Engineer: The binder covers a patch of nonpolar side chains and scattered charges, spread over strands, loops and helices of an archaeal YkgJ family cysteine cluster protein.

The target is: MICSRCGLCCINLDIFIINPRSIRPDGTLDPGDPEAMIRKPAGERCTHLAFTGEVALCAIHDLPCYRGTPCDRFETIGPADGPCTLRGYLQSQGV

The starting 90-residue minibinder is: SRERREELIDEIMEEIEEVLDEKLAEYLESGEMSRSEVLMVKWAVEYYFYWYLNEVFAESDDIEAEAERFLDSLSDRVEAWIEALVAKLQ

Co-folded model of the target and the binder:
Amino acid sequence: MICSRCGLCCINLDIFIINPRSIRPDGTLDPGDPEAMIRKPAGERCTHLAFTGEVALCAIHDLPCYRGTPCDRFETIGPADGPCTLRGYLQSQGV
Amino acid sequence: SRERREELIDEIMEEIEEVLDEKLAEYLESGEMSRSEVLMVKWAVEYYFYWYLNEVFAESDDIEAEAERFLDSLSDRVEAWIEALVAKLQ
Repeated sequence: MICSRCGLCCINLDIFIINPRSIRPDGTLDPGDPEAMIRKPAGERCTHLAFTGEVALCAIHDLPCYRGTPCDRFETIGPADGPCTLRGYLQSQGV
Repeated sequence: SRERREELIDEIMEEIEEVLDEKLAEYLESGEMSRSEVLMVKWAVEYYFYWYLNEVFAESDDIEAEAERFLDSLSDRVEAWIEALVAKLQ
């Protein structure tokens, strides 16, 4: 599915995200850091979330370390060209 | 070769998923974790091992031997990471 850039999941999902300190200067992950994954509780903004106007952006989306993250895996669910379904799901949960 | 390295990583990741599902089922059945928490932990462990294997195999002169060593300790490695991440949910 294709992200709609709404920012809802970046705020409302309870997920593990990459600790910024574990990202090397070349954008790869240091897997030797036991704190490489940190919890982002529901309702807190993801540390990688940025906005350009009303458009939500992921600061690490174009970095190598993005590959395999939970967010990247969500984008592989369903048809590759299909619309984002996470927004509808989150709205059904009252967000 | 790069193709062989990617093939081995994919095979090992399938084994990791099987072990993860087995061990996390215990947490789900006990009620210790919800289904969404199980998925959170599963994907985080898979993400970690994906990067770990890519780094280890990129530096290895004998990826077949490295893969065998990893698989011999797979269950213990998966359990350790599950426990570490579960602690962060608390």

Analyst: Its helices 2 and 3 lie against that patch. All structures and outcomes here are computed predictions, with no binding measurements behind them.

Engineer: What does W43G/Y48H do in helix 2?

Analyst: Predicted affinity holds about steady. W43 rests against target P70, R73 and F74, whereas glycine only grazes P70. Histidine also loosens the contact with target P31. The contacts don't explain why these losses are tolerated.

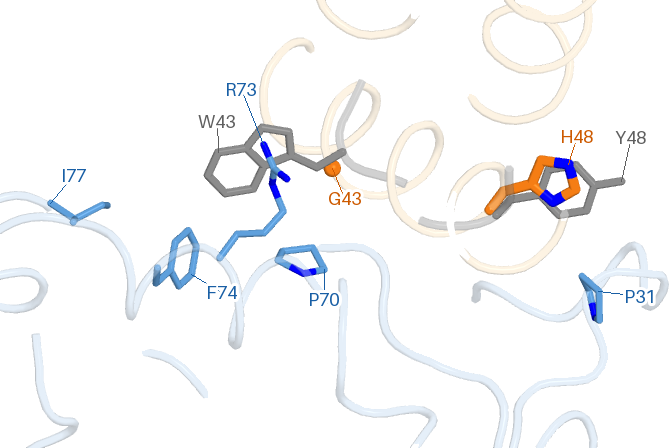
W43G/Y48H near target P31, P70, R73 and F74, with old side chains gray, new ones orange and target residues blue. Here and below, any dashes link polar atoms that lie close in one sampled model; some don't hold up in repeat predictions, and the text doesn't count them.

Engineer: And Y48H/A84H?

Analyst: Predicted affinity rises, making this design the current lead. H48 again just brushes target P31. In helix 3, where alanine has no lasting contact, H84 meets target P34 and hydrogen-bonds to its backbone. That may help, though neither mutation is isolated.

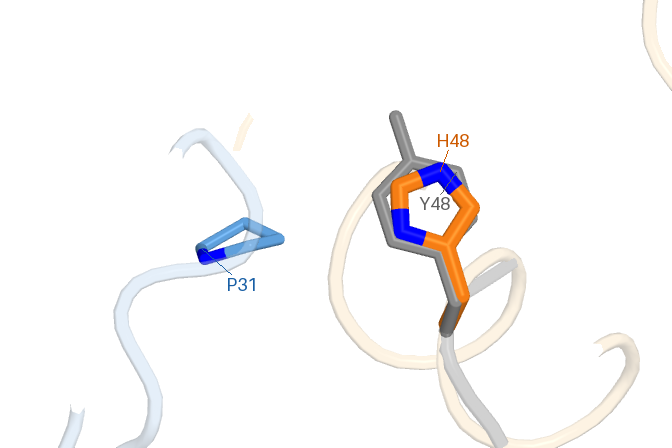
Y48H beside target P31.

Engineer: With those carried forward, what about A44I/E46D?

Analyst: Predicted affinity falls sharply. Position 44 still touches target F16 and M37, and 46 keeps its salt bridge to target R73. Elsewhere contacts shift, with binder M40 leaving target D14 and binder L89 leaving target R39. A bulkier isoleucine or shorter acid may displace helix 2.

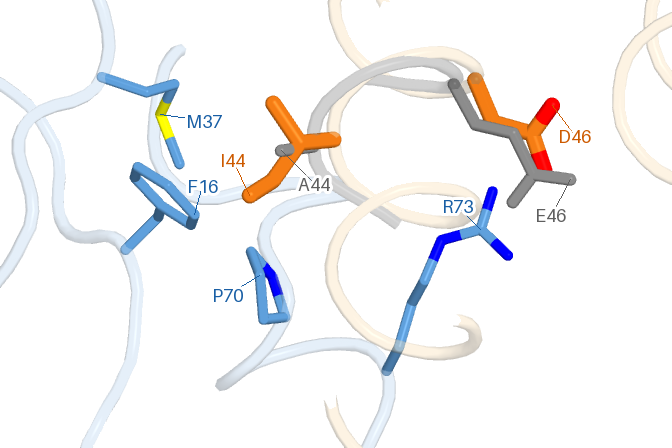
A44I/E46D with target F16, M37 and R73.

Engineer: How does Y47R fare?

Analyst: Predicted affinity is much the same. Tyrosine's contacts with target I18 and L29 go, as does its hydrogen bond to the C65 backbone. Arginine bonds instead to the backbone of target F16 and G68, which plausibly compensates.

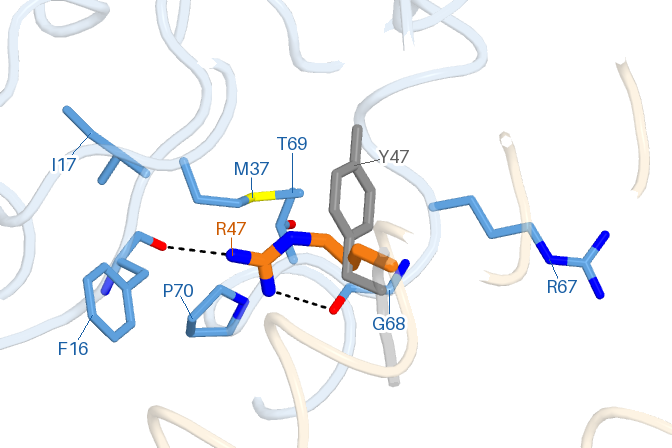
Y47R among target F16, M37, G68 and T69.

Engineer: Keeping Y47, what comes of W43D/L85A?

Analyst: The pair is predicted to diminish binding. Aspartate retains target P70 but loses R73 and F74, while alanine hardly reaches target F16, where leucine sits. Either loss of nonpolar surface could be responsible.

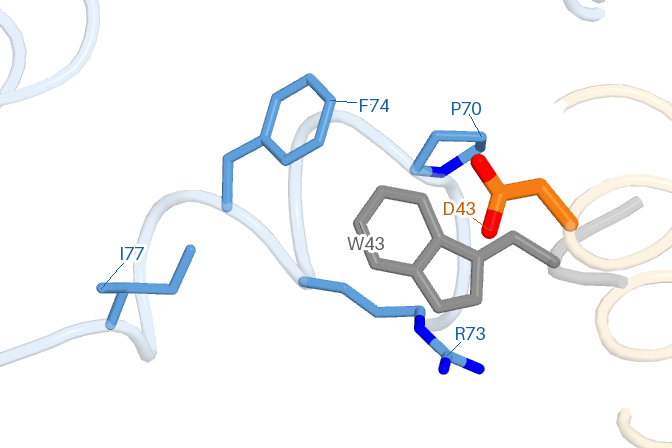
W43D facing target P70, R73 and F74.

Engineer: What about W43F/K88F?

Analyst: Predicted affinity decreases. F43 keeps tryptophan's partners with a smaller ring. F88 stays on target F16 and its backbone bonds to target R39, but lysine's salt bridge with target E35 disappears. The cost could lie in ring size or lost charge.

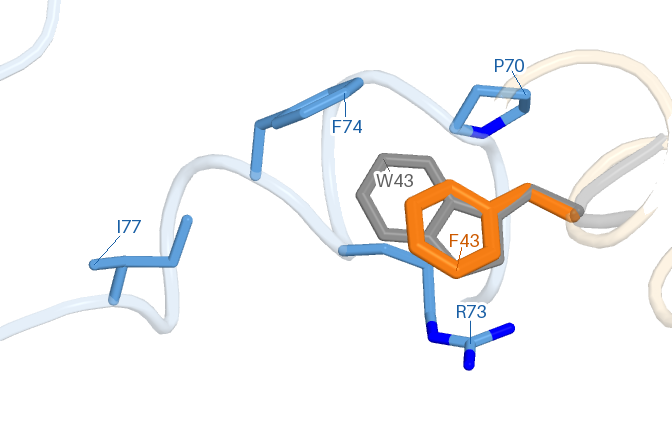
W43F against target P70, R73 and F74.

Engineer: And K88T/L89E, at the end of helix 3?

Analyst: Predicted affinity falls. Threonine loses the bridge to target E35 and most contact with F16. E89 forms a salt bridge with target R39 but also leaves F16. The new charge pair apparently cannot replace what goes.

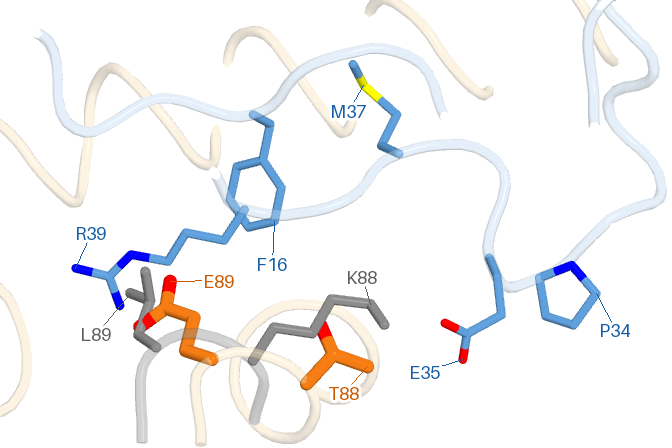
K88T/L89E near target F16, E35 and R39.

Engineer: What happens with A44V/L89F?

Analyst: There is little change in predicted affinity, so the current lead stands. Valine keeps alanine's contacts with target F16 and M37, and phenylalanine covers target F16 and R39 as leucine does, without the backbone hydrogen bond. Preserving nonpolar contact may be enough.

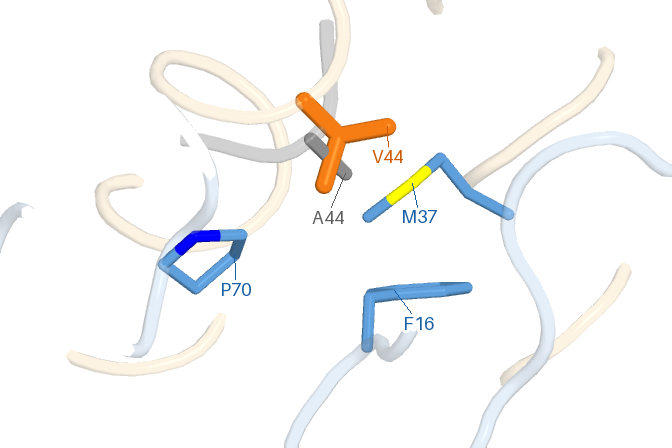
A44V beside target F16 and M37.

Engineer: How about M40Q in helix 2?

Analyst: Predicted affinity stays level. Glutamine gives up target D14 but still lies along I15 and F16, perhaps because its reach resembles methionine's. The current lead keeps M40.

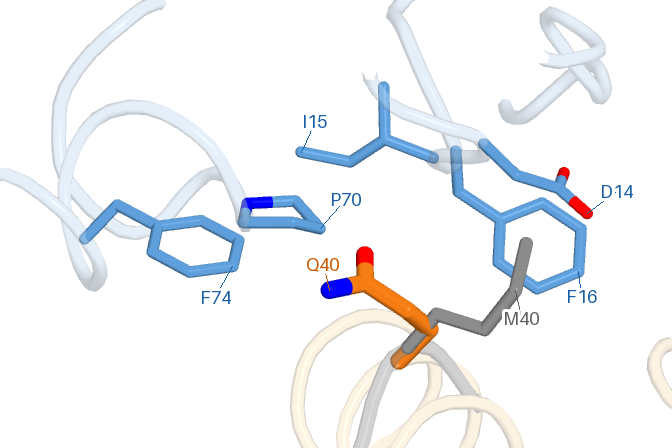
M40Q alongside target D14, I15 and F16.

Engineer: And E55D, further along that helix?

Analyst: Predicted affinity hardly moves, and E55 stays. Both acids pair with target R24, touch P31 and sit near the like-charged D30. The shorter chain seems able to do the same job.

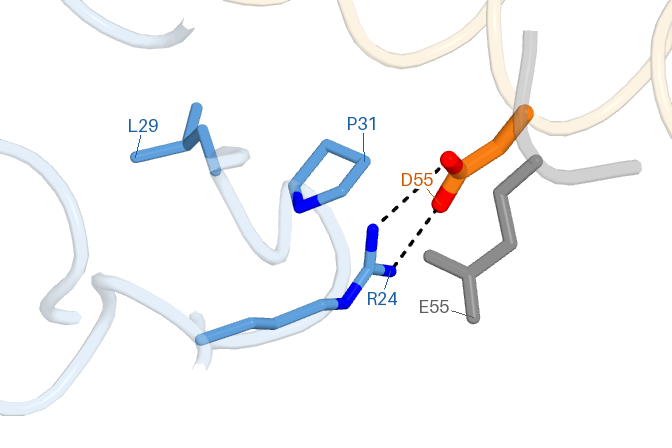
E55D with target R24 and P31.

Engineer: What does W43E/L89F give?

Analyst: It is predicted to diminish binding. Glutamate gains a salt bridge to target R73 but loses F74, while F89 still covers target F16 and R39. L89F is tolerated alongside A44V, so suspicion leans toward W43E, without proof.

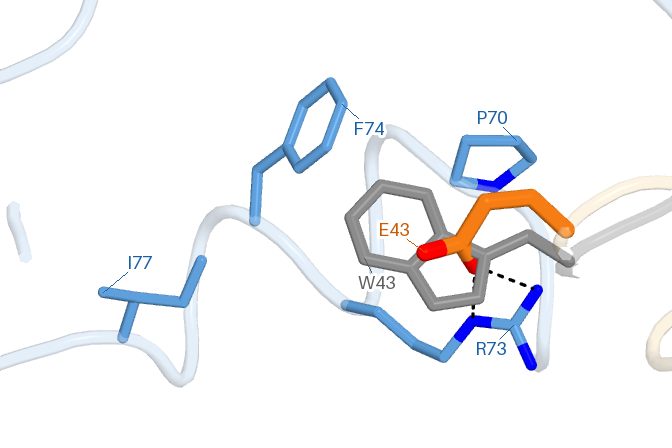
W43E near target P70, R73 and F74.

Engineer: And E55L?

Analyst: Predicted affinity decreases. Leucine still touches target P31 and removes the charge near D30, but cannot pair with R24. Since aspartate is tolerated, that salt bridge probably matters.

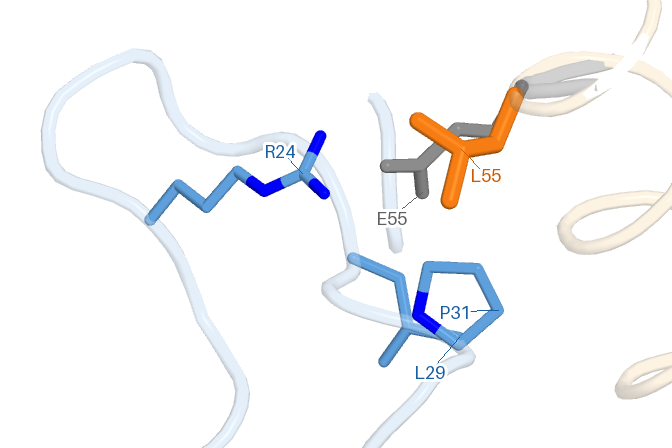
E55L beside target R24 and P31.

Engineer: What is the effect of Y47F/H48K?

Analyst: Predicted affinity falls. Phenylalanine keeps the ring's contacts but lacks the hydroxyl for bonding to the backbone of target C65. Lysine, like histidine, only skims target P31. The missing bond is a plausible cause, although the added charge could contribute.

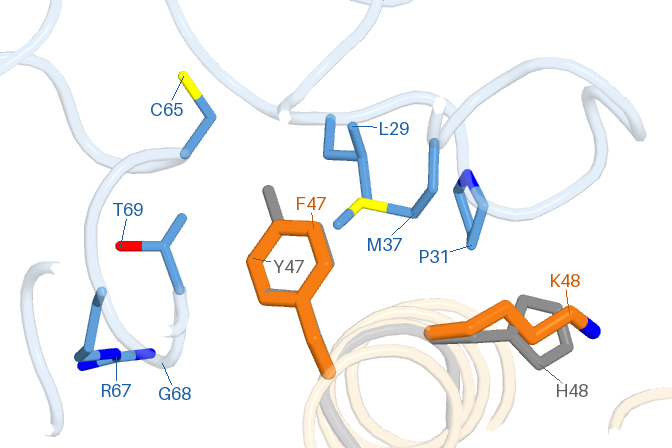
Y47F/H48K among target L29, P31, M37 and C65.

Engineer: How does L85Y do in helix 3?

Analyst: It is predicted to boost binding, and this design becomes the current lead. Leucine contacts target F16, whereas tyrosine spans F16 and M37, probably covering that nonpolar patch more fully. Binder H48 now bonds to the backbone of target P31, and binder R35 reaches target G94, though some packing on target L29 and R39 is lost.

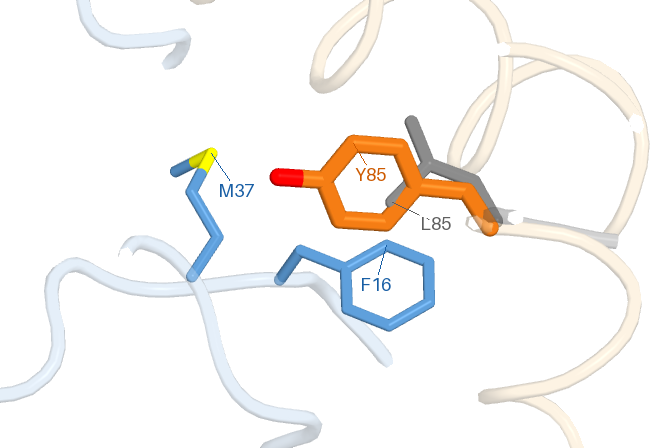
L85Y against target F16 and M37.

Engineer: Building on Y85, what about V41A/E55L?

Analyst: Predicted affinity decreases. Either residue at 41 only grazes target F16, while L55 again forfeits the bridge to target R24. This matches E55L alone, leaving the role of V41A unclear.

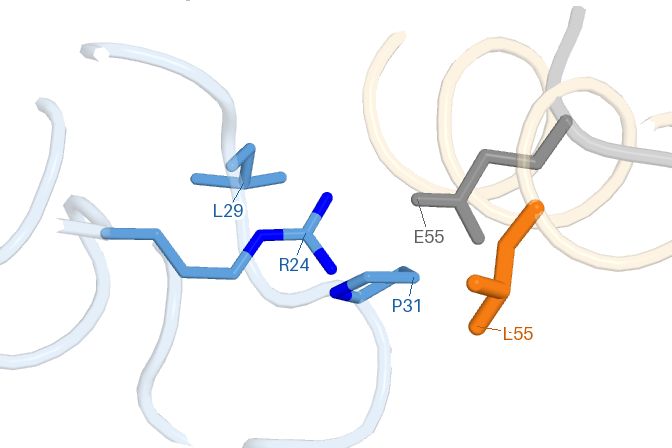
E55L near target R24, L29 and P31.

Engineer: And E55P?

Analyst: Proline is predicted to diminish binding. Glutamate's contacts with target R24 and P31 vanish, with nothing steady in their place. Proline also lacks a backbone amide hydrogen and may disturb helix 2.

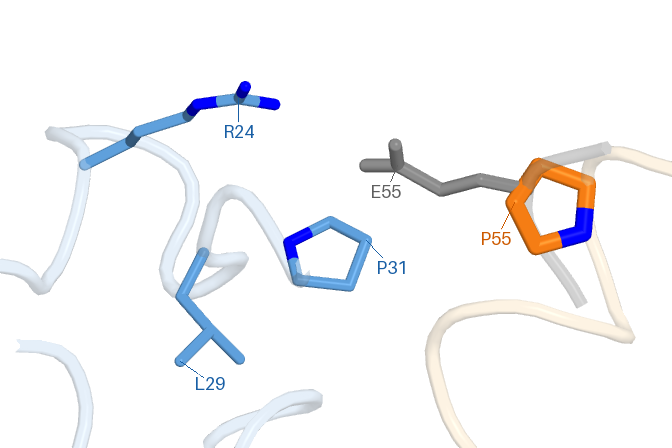
E55P with target R24 and P31.

Engineer: What does M40T do?

Analyst: Predicted affinity falls. Threonine keeps target D14, I15 and F16 and adds a hydrogen bond to the D14 backbone, but misses R39. Binder R35 and L39 also lose packing on target G94 and Q93. Glutamine's tolerance in an earlier lead suggests that length, or threonine's poorer fit to helices, matters more than polarity.

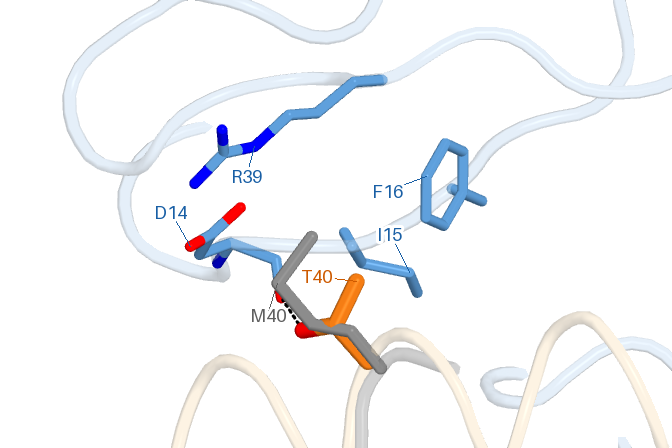
M40T alongside target D14, I15, F16 and R39.

Engineer: Which design is best overall?

Analyst: Y48H/A84H/L85Y, whose predicted affinity rises far above that of the start. Its sequence is: SRERREELIDEIMEEIEEVLDEKLAEYLESGEMSRSEVLMVKWAVEYHFYWYLNEVFAESDDIEAEAERFLDSLSDRVEAWIEHYVAKLQ

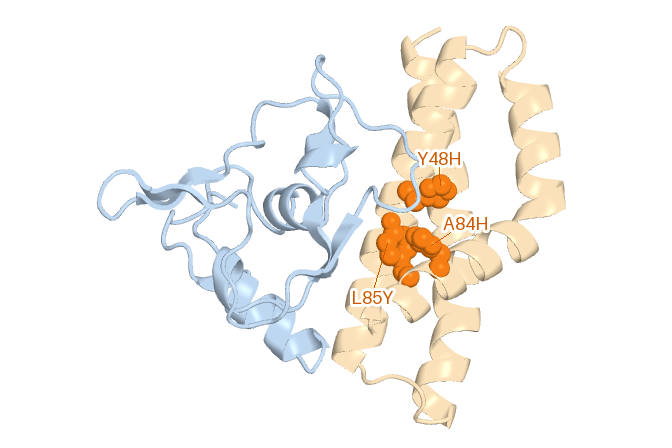
The final complex, with the target pale blue, the binder pale orange and the Y48H/A84H/L85Y side chains as orange spheres.

Engineer: So what does this target want from a binder?

Analyst: The predictions favor nonpolar cover around target F16 and M37, from a long side chain at binder 40, a small one at 44, tyrosine at 85 and a hydrophobic residue at 89. They also favor side chains that bond to the target's backbone, namely tyrosine or arginine at 47 and histidines at 48 and 84, taken together. An acid at 55 pairs with target R24, and the best design keeps E46 opposite target R73, K88 opposite target E35, and W51 on target P64 and C65.

They disfavor leucine or proline at 55 and threonine at 40. Among paired mutations, avoid A44I/E46D above all, along with Y47F/H48K and K88T/L89E. Tryptophan is the cautious choice at 43, facing target P70 and F74, but the tolerated glycine design suggests it is not essential.